# Designing a minibinder for an Apioideae cystatin domain

The target is a cystatin domain-containing protein from Apioideae.

Target sequence: MAQKYYILILLLSLSSIPGHFSDSAVGRKGLAGGWQAIKNANDPIIQEIGKFAVAAFNLVHNKNLVFQGVIKGETQIVAGTNFRLTISVKDMDVSMNVSINYQATVFDQPWTHTRNLTSFKPM

Starting minibinder: NNSSKKKNVISAKDIREIQKLFEELFKILKSKGFSEEEIRELLDEVQVYAKQNDIPGARREVEAIKEEIQ

This is the structural model for those sequences.
């Protein structure tokens, strides 16, 4: 255990050499998978991410979507957390009686106070 | 054996615990003066367990790192 981290620290020292490692060589794009289905999307932490997504979309696009709830979603652990949520909303510019589903992706990294809406599209 | 397949399912409680582990480790490494690249590499070691929803494994890795950098 401790020897593994000693070896890691040594490798980081070597990685300061130009051209020793490249992003393409470490296969970062190969980790695009790793999405896990959220067992209980009704949990407040998931609902809050959904509310953020709708609010952020409304602000940027001057829309009046009303958050109804997160129906389901997935999460991806990437030194932070990507959420990919199916969100039910009502578009008050269209009809208060019609619910529409959107898929939103939110990157959340609490320790840097970072939360970004990265995708929001109708389903 | 149904327990051998880690279904790609995660609870909100487990998401919370994983985020807390990363936050804990990040704060300690930052306070000890590690570079962003060094922090990322060490978080990646914990991420190996977190991707498998192995919370006990992730916690053991965090504690091992904390002991090593004292």

All structures here are computed, and effects on binding are judged from how their interfaces score, not from measurements.

## The first helix and the loop before it

The first design changes the binder's first helix with I15S and R16W. I15 rests against target T75 and F83, while R16 forms a salt bridge with target D43 and touches I45. The pair is expected to hurt, and no reliable complex emerges. Removing both a hydrophobic contact and a charge pair could explain this, though neither change is tested alone.

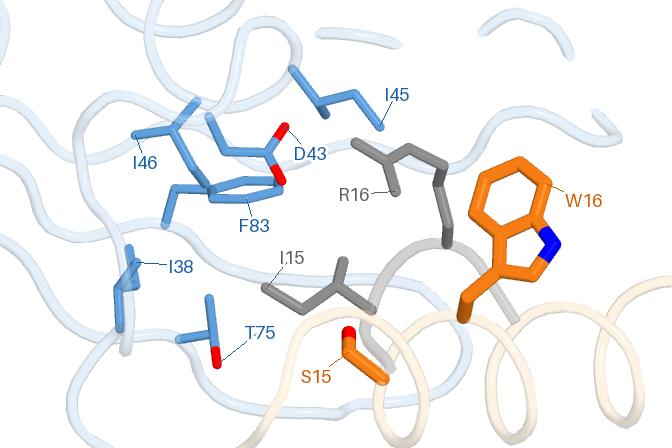
Binder changes I15S and R16W near target D43, I45, T75 and F83, with old side chains gray, new ones orange and target residues blue. Each close-up shows one of several predicted models, with close polar atoms joined by dashes; the description keeps to bonds found in a majority of the models.

V9I lengthens a binder loop residue that lies against target K39. The design scores level with the current lead, which is still the starting sequence. Isoleucine keeps the same contact, so its extra carbon seems to add little.

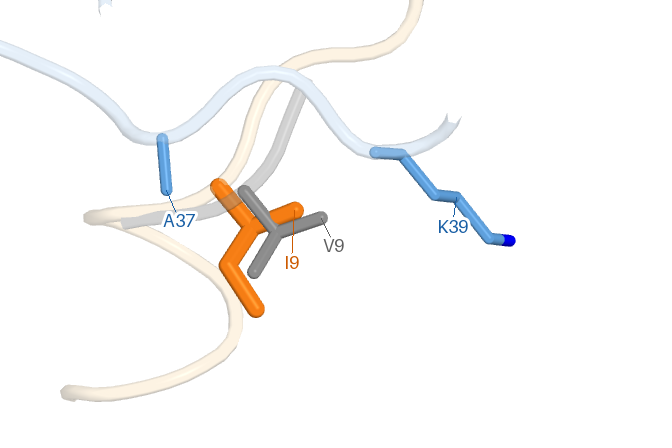
Binder change V9I beside target A37 and K39.

## The second helix

V48K puts a charge at a position in the binder's second helix that has no lasting contact with the target. Predicted binding is essentially unchanged. The lysine finds no partner either, which probably explains the indifference.

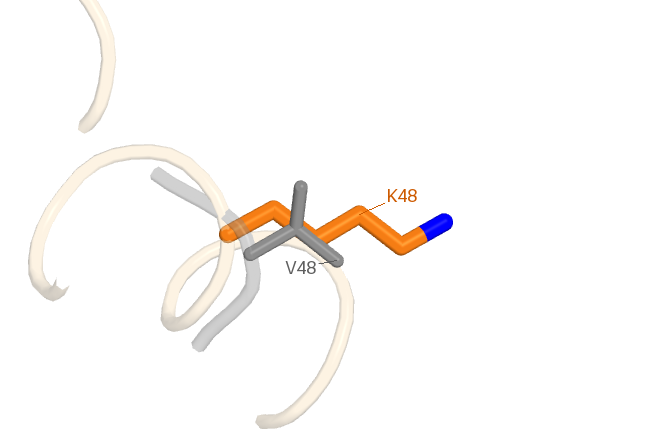
Binder change V48K, with no target residue close enough to draw.

On the same helix, E41V replaces a glutamate that leans on target L8 and L12. The result is a predicted tie. Valine only grazes target L11, while binder E68 picks up target Y5. The original leucine contacts appear dispensable.

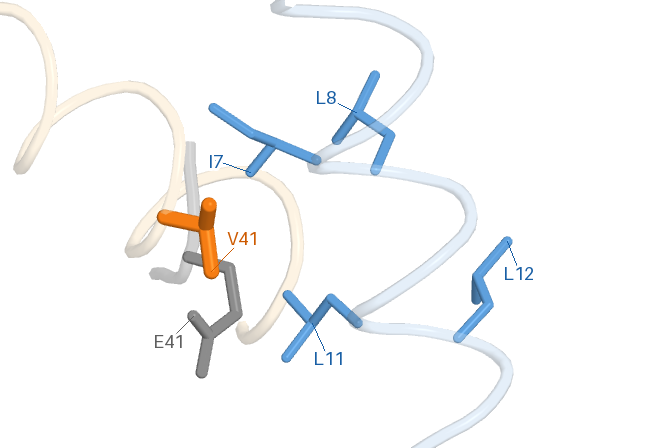
Binder change E41V near target I7, L8, L11 and L12.

## The two ends of the first helix

The next design combines F26I and E68P. Binder F26, late in the first helix, sits against target W111 and T112, whereas E68, in the third helix, has no steady partner. Together they score about the same as the current lead. I26 retains only W111, and P68 stays off the target. The binder shifts so that its L21 meets target L14 and its F22 meets target L11 and L14, perhaps offsetting the lost contact.

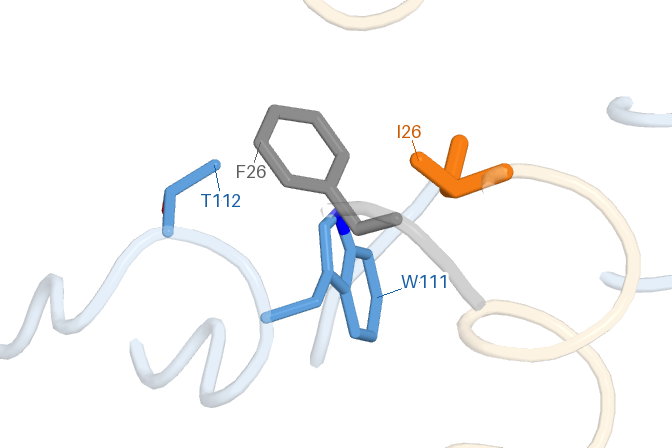
Binder change F26I beside target W111 and T112.

A12G removes a methyl group at the start of that helix, where binder A12 touches target D43 and makes a backbone hydrogen bond to N40. Neither gain nor loss is predicted. Glycine merely brushes target D43 and I45. Binder I10 trades target T75 for I38, and binder A50 gains a contact with target I77 and a backbone hydrogen bond to Q36. These exchanges may cancel out, and the starting sequence remains the current lead.

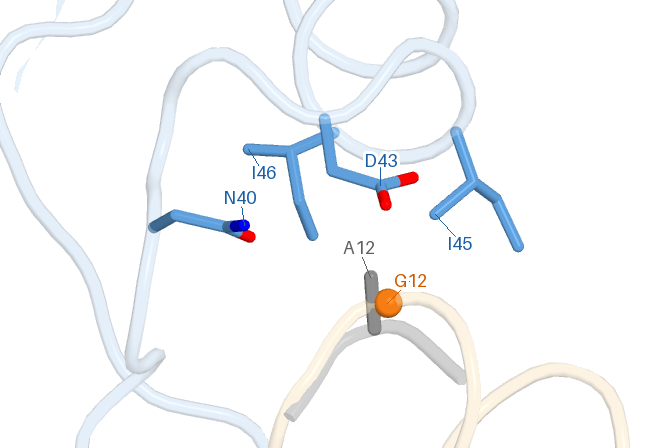
Binder change A12G near target N40, D43, I45 and I46.

## Around target W111 and the V78–A79 loop

F26Y and Q47W come together. Binder F26 contacts target W111 and T112. Q47, in the second helix, lies along target I77 and V78 and hydrogen-bonds to the backbone of A79. This design scores below the current lead and has no dependable binding mode. Tryptophan may be too bulky to replace the glutamine, but this pairing cannot separate the two changes.

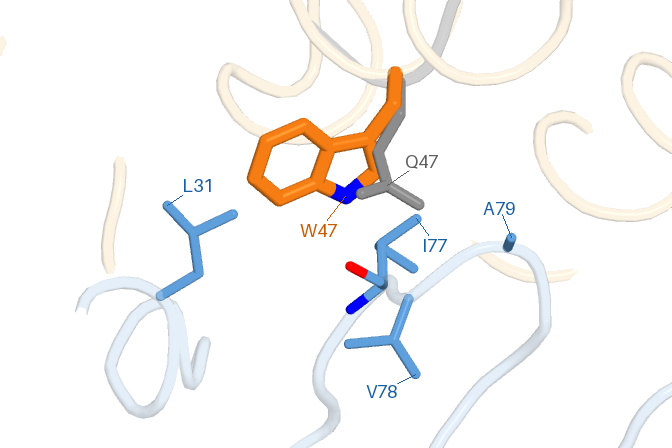
Binder change Q47W near target L31, I77, V78 and A79, with the variant laid onto the earlier design's pose.

Another design joins F26Y to A12G, altering both the binder's ring against target W111 and T112 and its alanine beside target N40 and D43. The combination is a predicted gain and becomes the current lead. Y26 keeps both of the ring's partners, and G12 lightly touches target D43 and I45. The binder repositions, its Q19 loses a hydrogen bond to target T81, and its R40 meets target R28 despite their like charges.

These contacts do not readily explain the gain. A12G alone was neutral, but F26Y is never tested alone, so the credit stays with the pair. Tyrosine's acceptance here does suggest that Q47W was the trouble in the previous design.

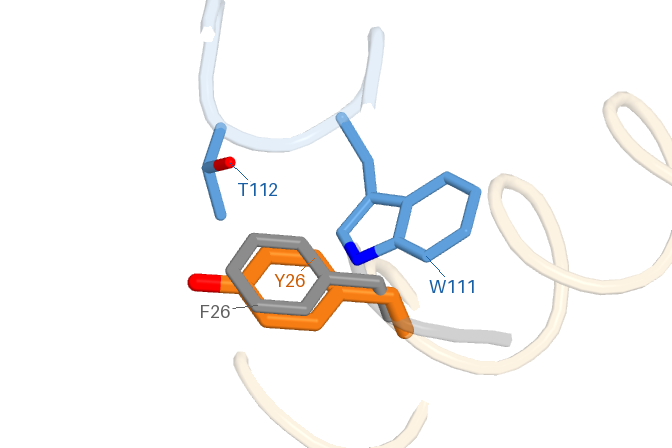
Binder change F26Y beside target W111 and T112.

With A12G and F26Y carried forward, the next changes are S11D and Q47R. Binder S11, in the loop, touches target K39. Q47 now contacts target I77, V78 and A79 and hydrogen-bonds to the backbone of the latter two. A loss is predicted, with no trustworthy placement of the binder. Aspartate might seem a match for target K39, but a long, charged arginine may fit poorly against the nonpolar loop. Either change could be responsible.

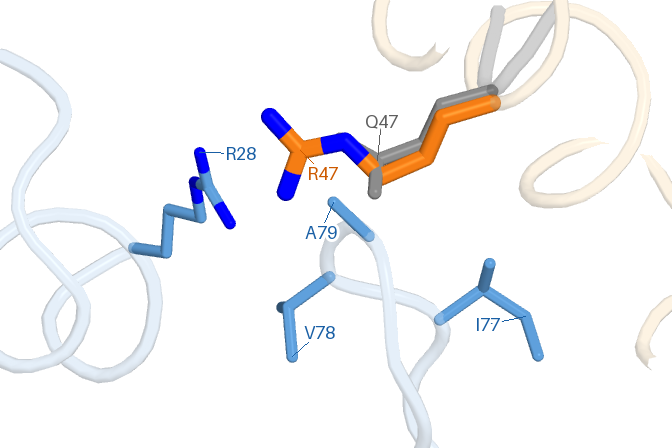
Binder change Q47R near target R28, I77, V78 and A79, with the variant laid onto the earlier design's pose.

## Along the face of the first helix

I15Y enlarges the binder residue lying on target T75 and F83, and the accompanying E37D shortens a second-helix residue with no regular target contact. The design scores far below the current lead and yields no convincing complex. Crowding by tyrosine is the likelier cause, although it is not isolated. Both designs that replace I15 fare badly, consistent with a site suited to a medium-sized hydrophobic side chain.

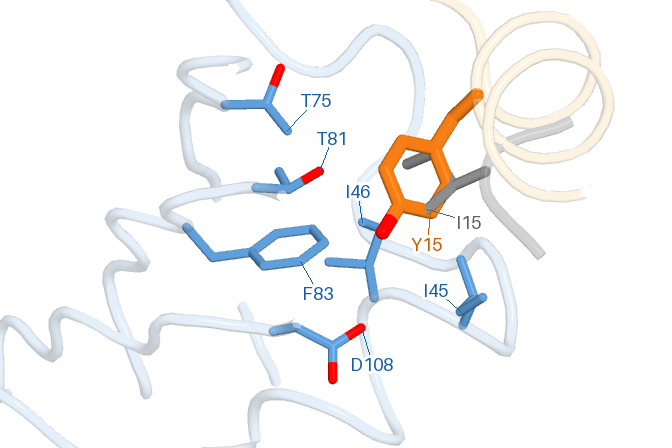
Binder change I15Y among target I45, I46, T75, T81, F83 and D108.

Y26P replaces the binder's ring against target W111 and T112 with proline. This is expected to hurt badly, and the binder's position becomes uncertain. Since a design with isoleucine here held level, losing the ring is probably not the whole explanation. Proline also lacks the backbone NH needed for helical hydrogen bonding and may distort the helix.

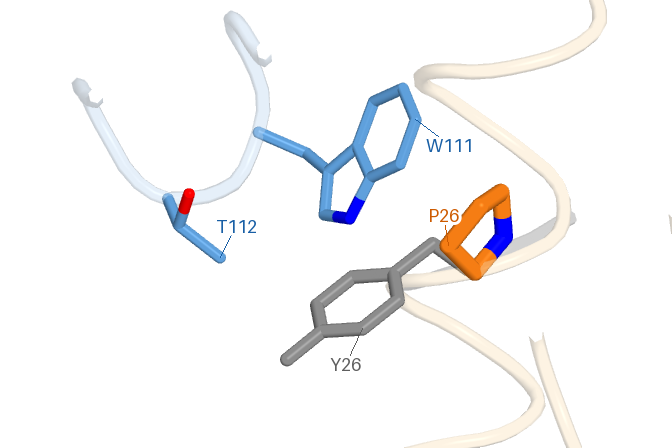
Binder change Y26P beside target W111 and T112.

## Along the target's strands

A50T enlarges a residue in the binder's second helix that just reaches target Q36 and I77. It brings a predicted loss. Threonine makes the same faint contacts, but the binder moves, separating its R40 from target R28 and its K51 from target I77. The branched side chain, less comfortable in a helix than alanine, may disturb the fit.

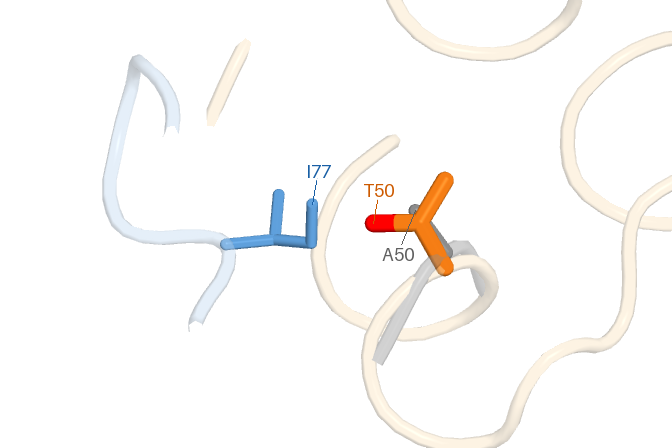
Binder change A50T near target I77, with the old binder laid onto the new pose.

V9F and I10V alter the binder's loop. V9 touches target K39, while I10 touches target Q36 and forms backbone hydrogen bonds with A37 and K39. The pair scores below the current lead. Yet those bonds survive, F9 adds target A37, and V10 adds target I38 and T75. The pose shifts and binder R40 leaves target R28. The cause is unclear, but extra local contacts evidently need not improve a prediction.

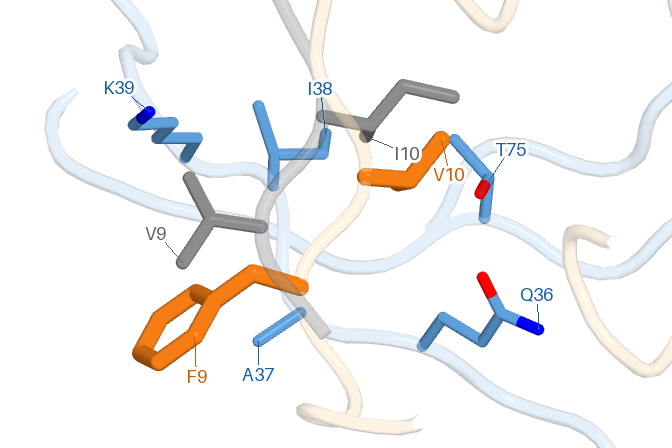
Binder changes V9F and I10V beside target Q36, A37, I38, K39 and T75.

## The second helix beside target A79

D44E lengthens a binder residue that skims target R28 and A79, while A64Q changes a third-helix position with no stable target contact. The design scores on a par with the current lead and is set aside. Neither new side chain holds a contact. Binder L43 gains target A79 as Q47 loses it, and binder A50 settles against target I77, apparently an even trade.

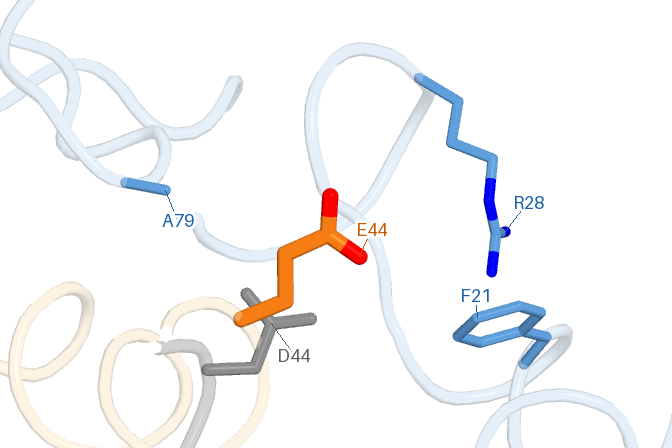
Binder change D44E near target F21, R28 and A79.

## The residues facing target D43 and I77

G12F places a large ring where the binder's glycine only grazes target D43 and I45. The predicted loss is large, and no credible complex forms. Alanine and glycine are both accepted here, so the position probably lies too close to the target for phenylalanine.

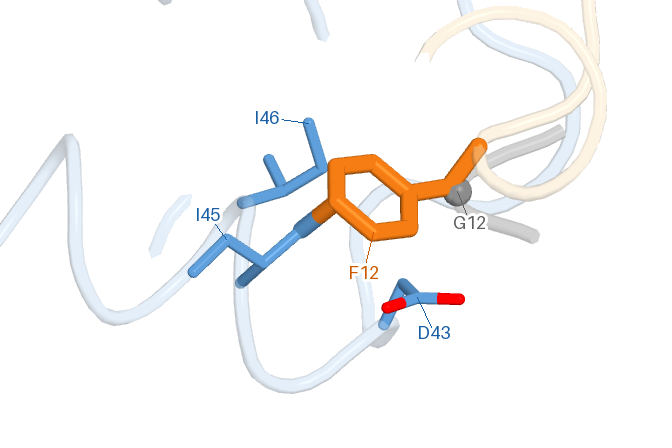
Binder change G12F near target D43, I45 and I46.

Q47N removes one carbon from the binder's amide side chain, which contacts target I77, V78 and A79 and hydrogen-bonds to the V78 and A79 backbone. The change is expected to help greatly, and this design becomes the current lead. N47 keeps the same neighbors and the bond to A79, though not the one to V78. As the binder shifts, its I10 gains target I38 and I77 and its Q19 gains target W111, while its F22 and K51 leave target I77. The shorter amide may let the binder seat better, which also fits the losses in designs carrying bulkier tryptophan or arginine here.

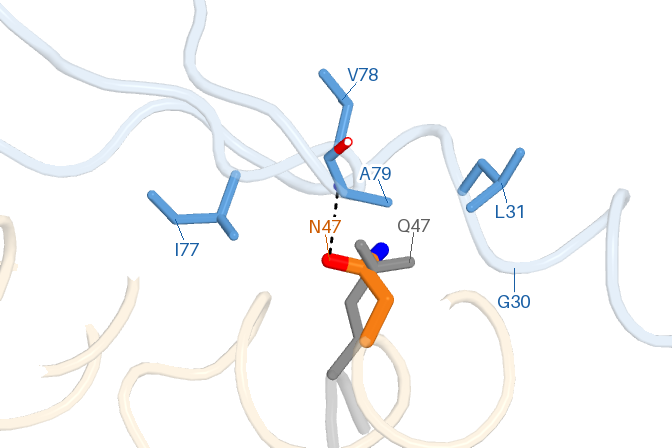
Binder change Q47N near target G30, L31, I77, V78 and A79.

## What the predictions favor

The best design overall carries A12G, F26Y and Q47N. It scores far above the starting sequence, with a confidently predicted interface.

Final sequence: NNSSKKKNVISGKDIREIQKLFEELYKILKSKGFSEEEIRELLDEVNVYAKQNDIPGARREVEAIKEEIQ

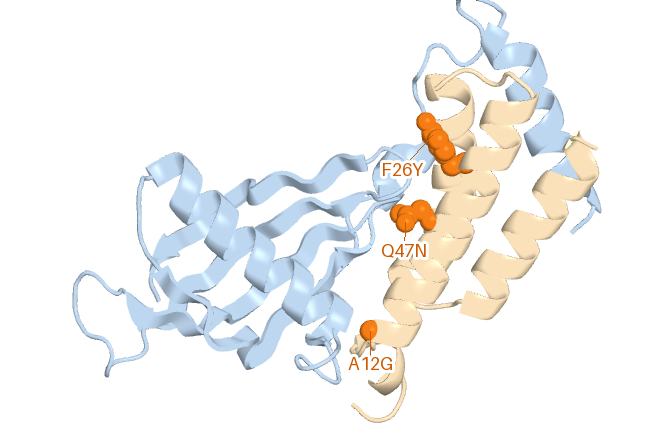
The final complex, with the target pale blue, the binder pale orange and side chains that differ from the start as orange spheres.

The predictions favor a binder loop whose N8 and I10 pair with the target's backbone at A37 and K39. Hydrophobic binder residues I10, I15 and I18 cover the target's strands around T75, I77 and F83. Binder R16 supplies a positive charge for target D43, and Q19 an amide for target D108. Binder F22, E23, Y26 and L43 gather around target W111, although several of these anchors are never varied.

The favored choices are a tiny residue at binder position 12, paired in the best design with tyrosine at 26, and a short amide at 47 that bonds to the backbone of target A79. Binder positions 41 and 48 tolerate the changes tried, without benefit. The clearest things to avoid are a large ring at 12, proline at 26 and threonine at 50. Evidence from paired changes also argues against replacing I15 or R16, combining V9F with I10V, or putting a bulky side chain at 47.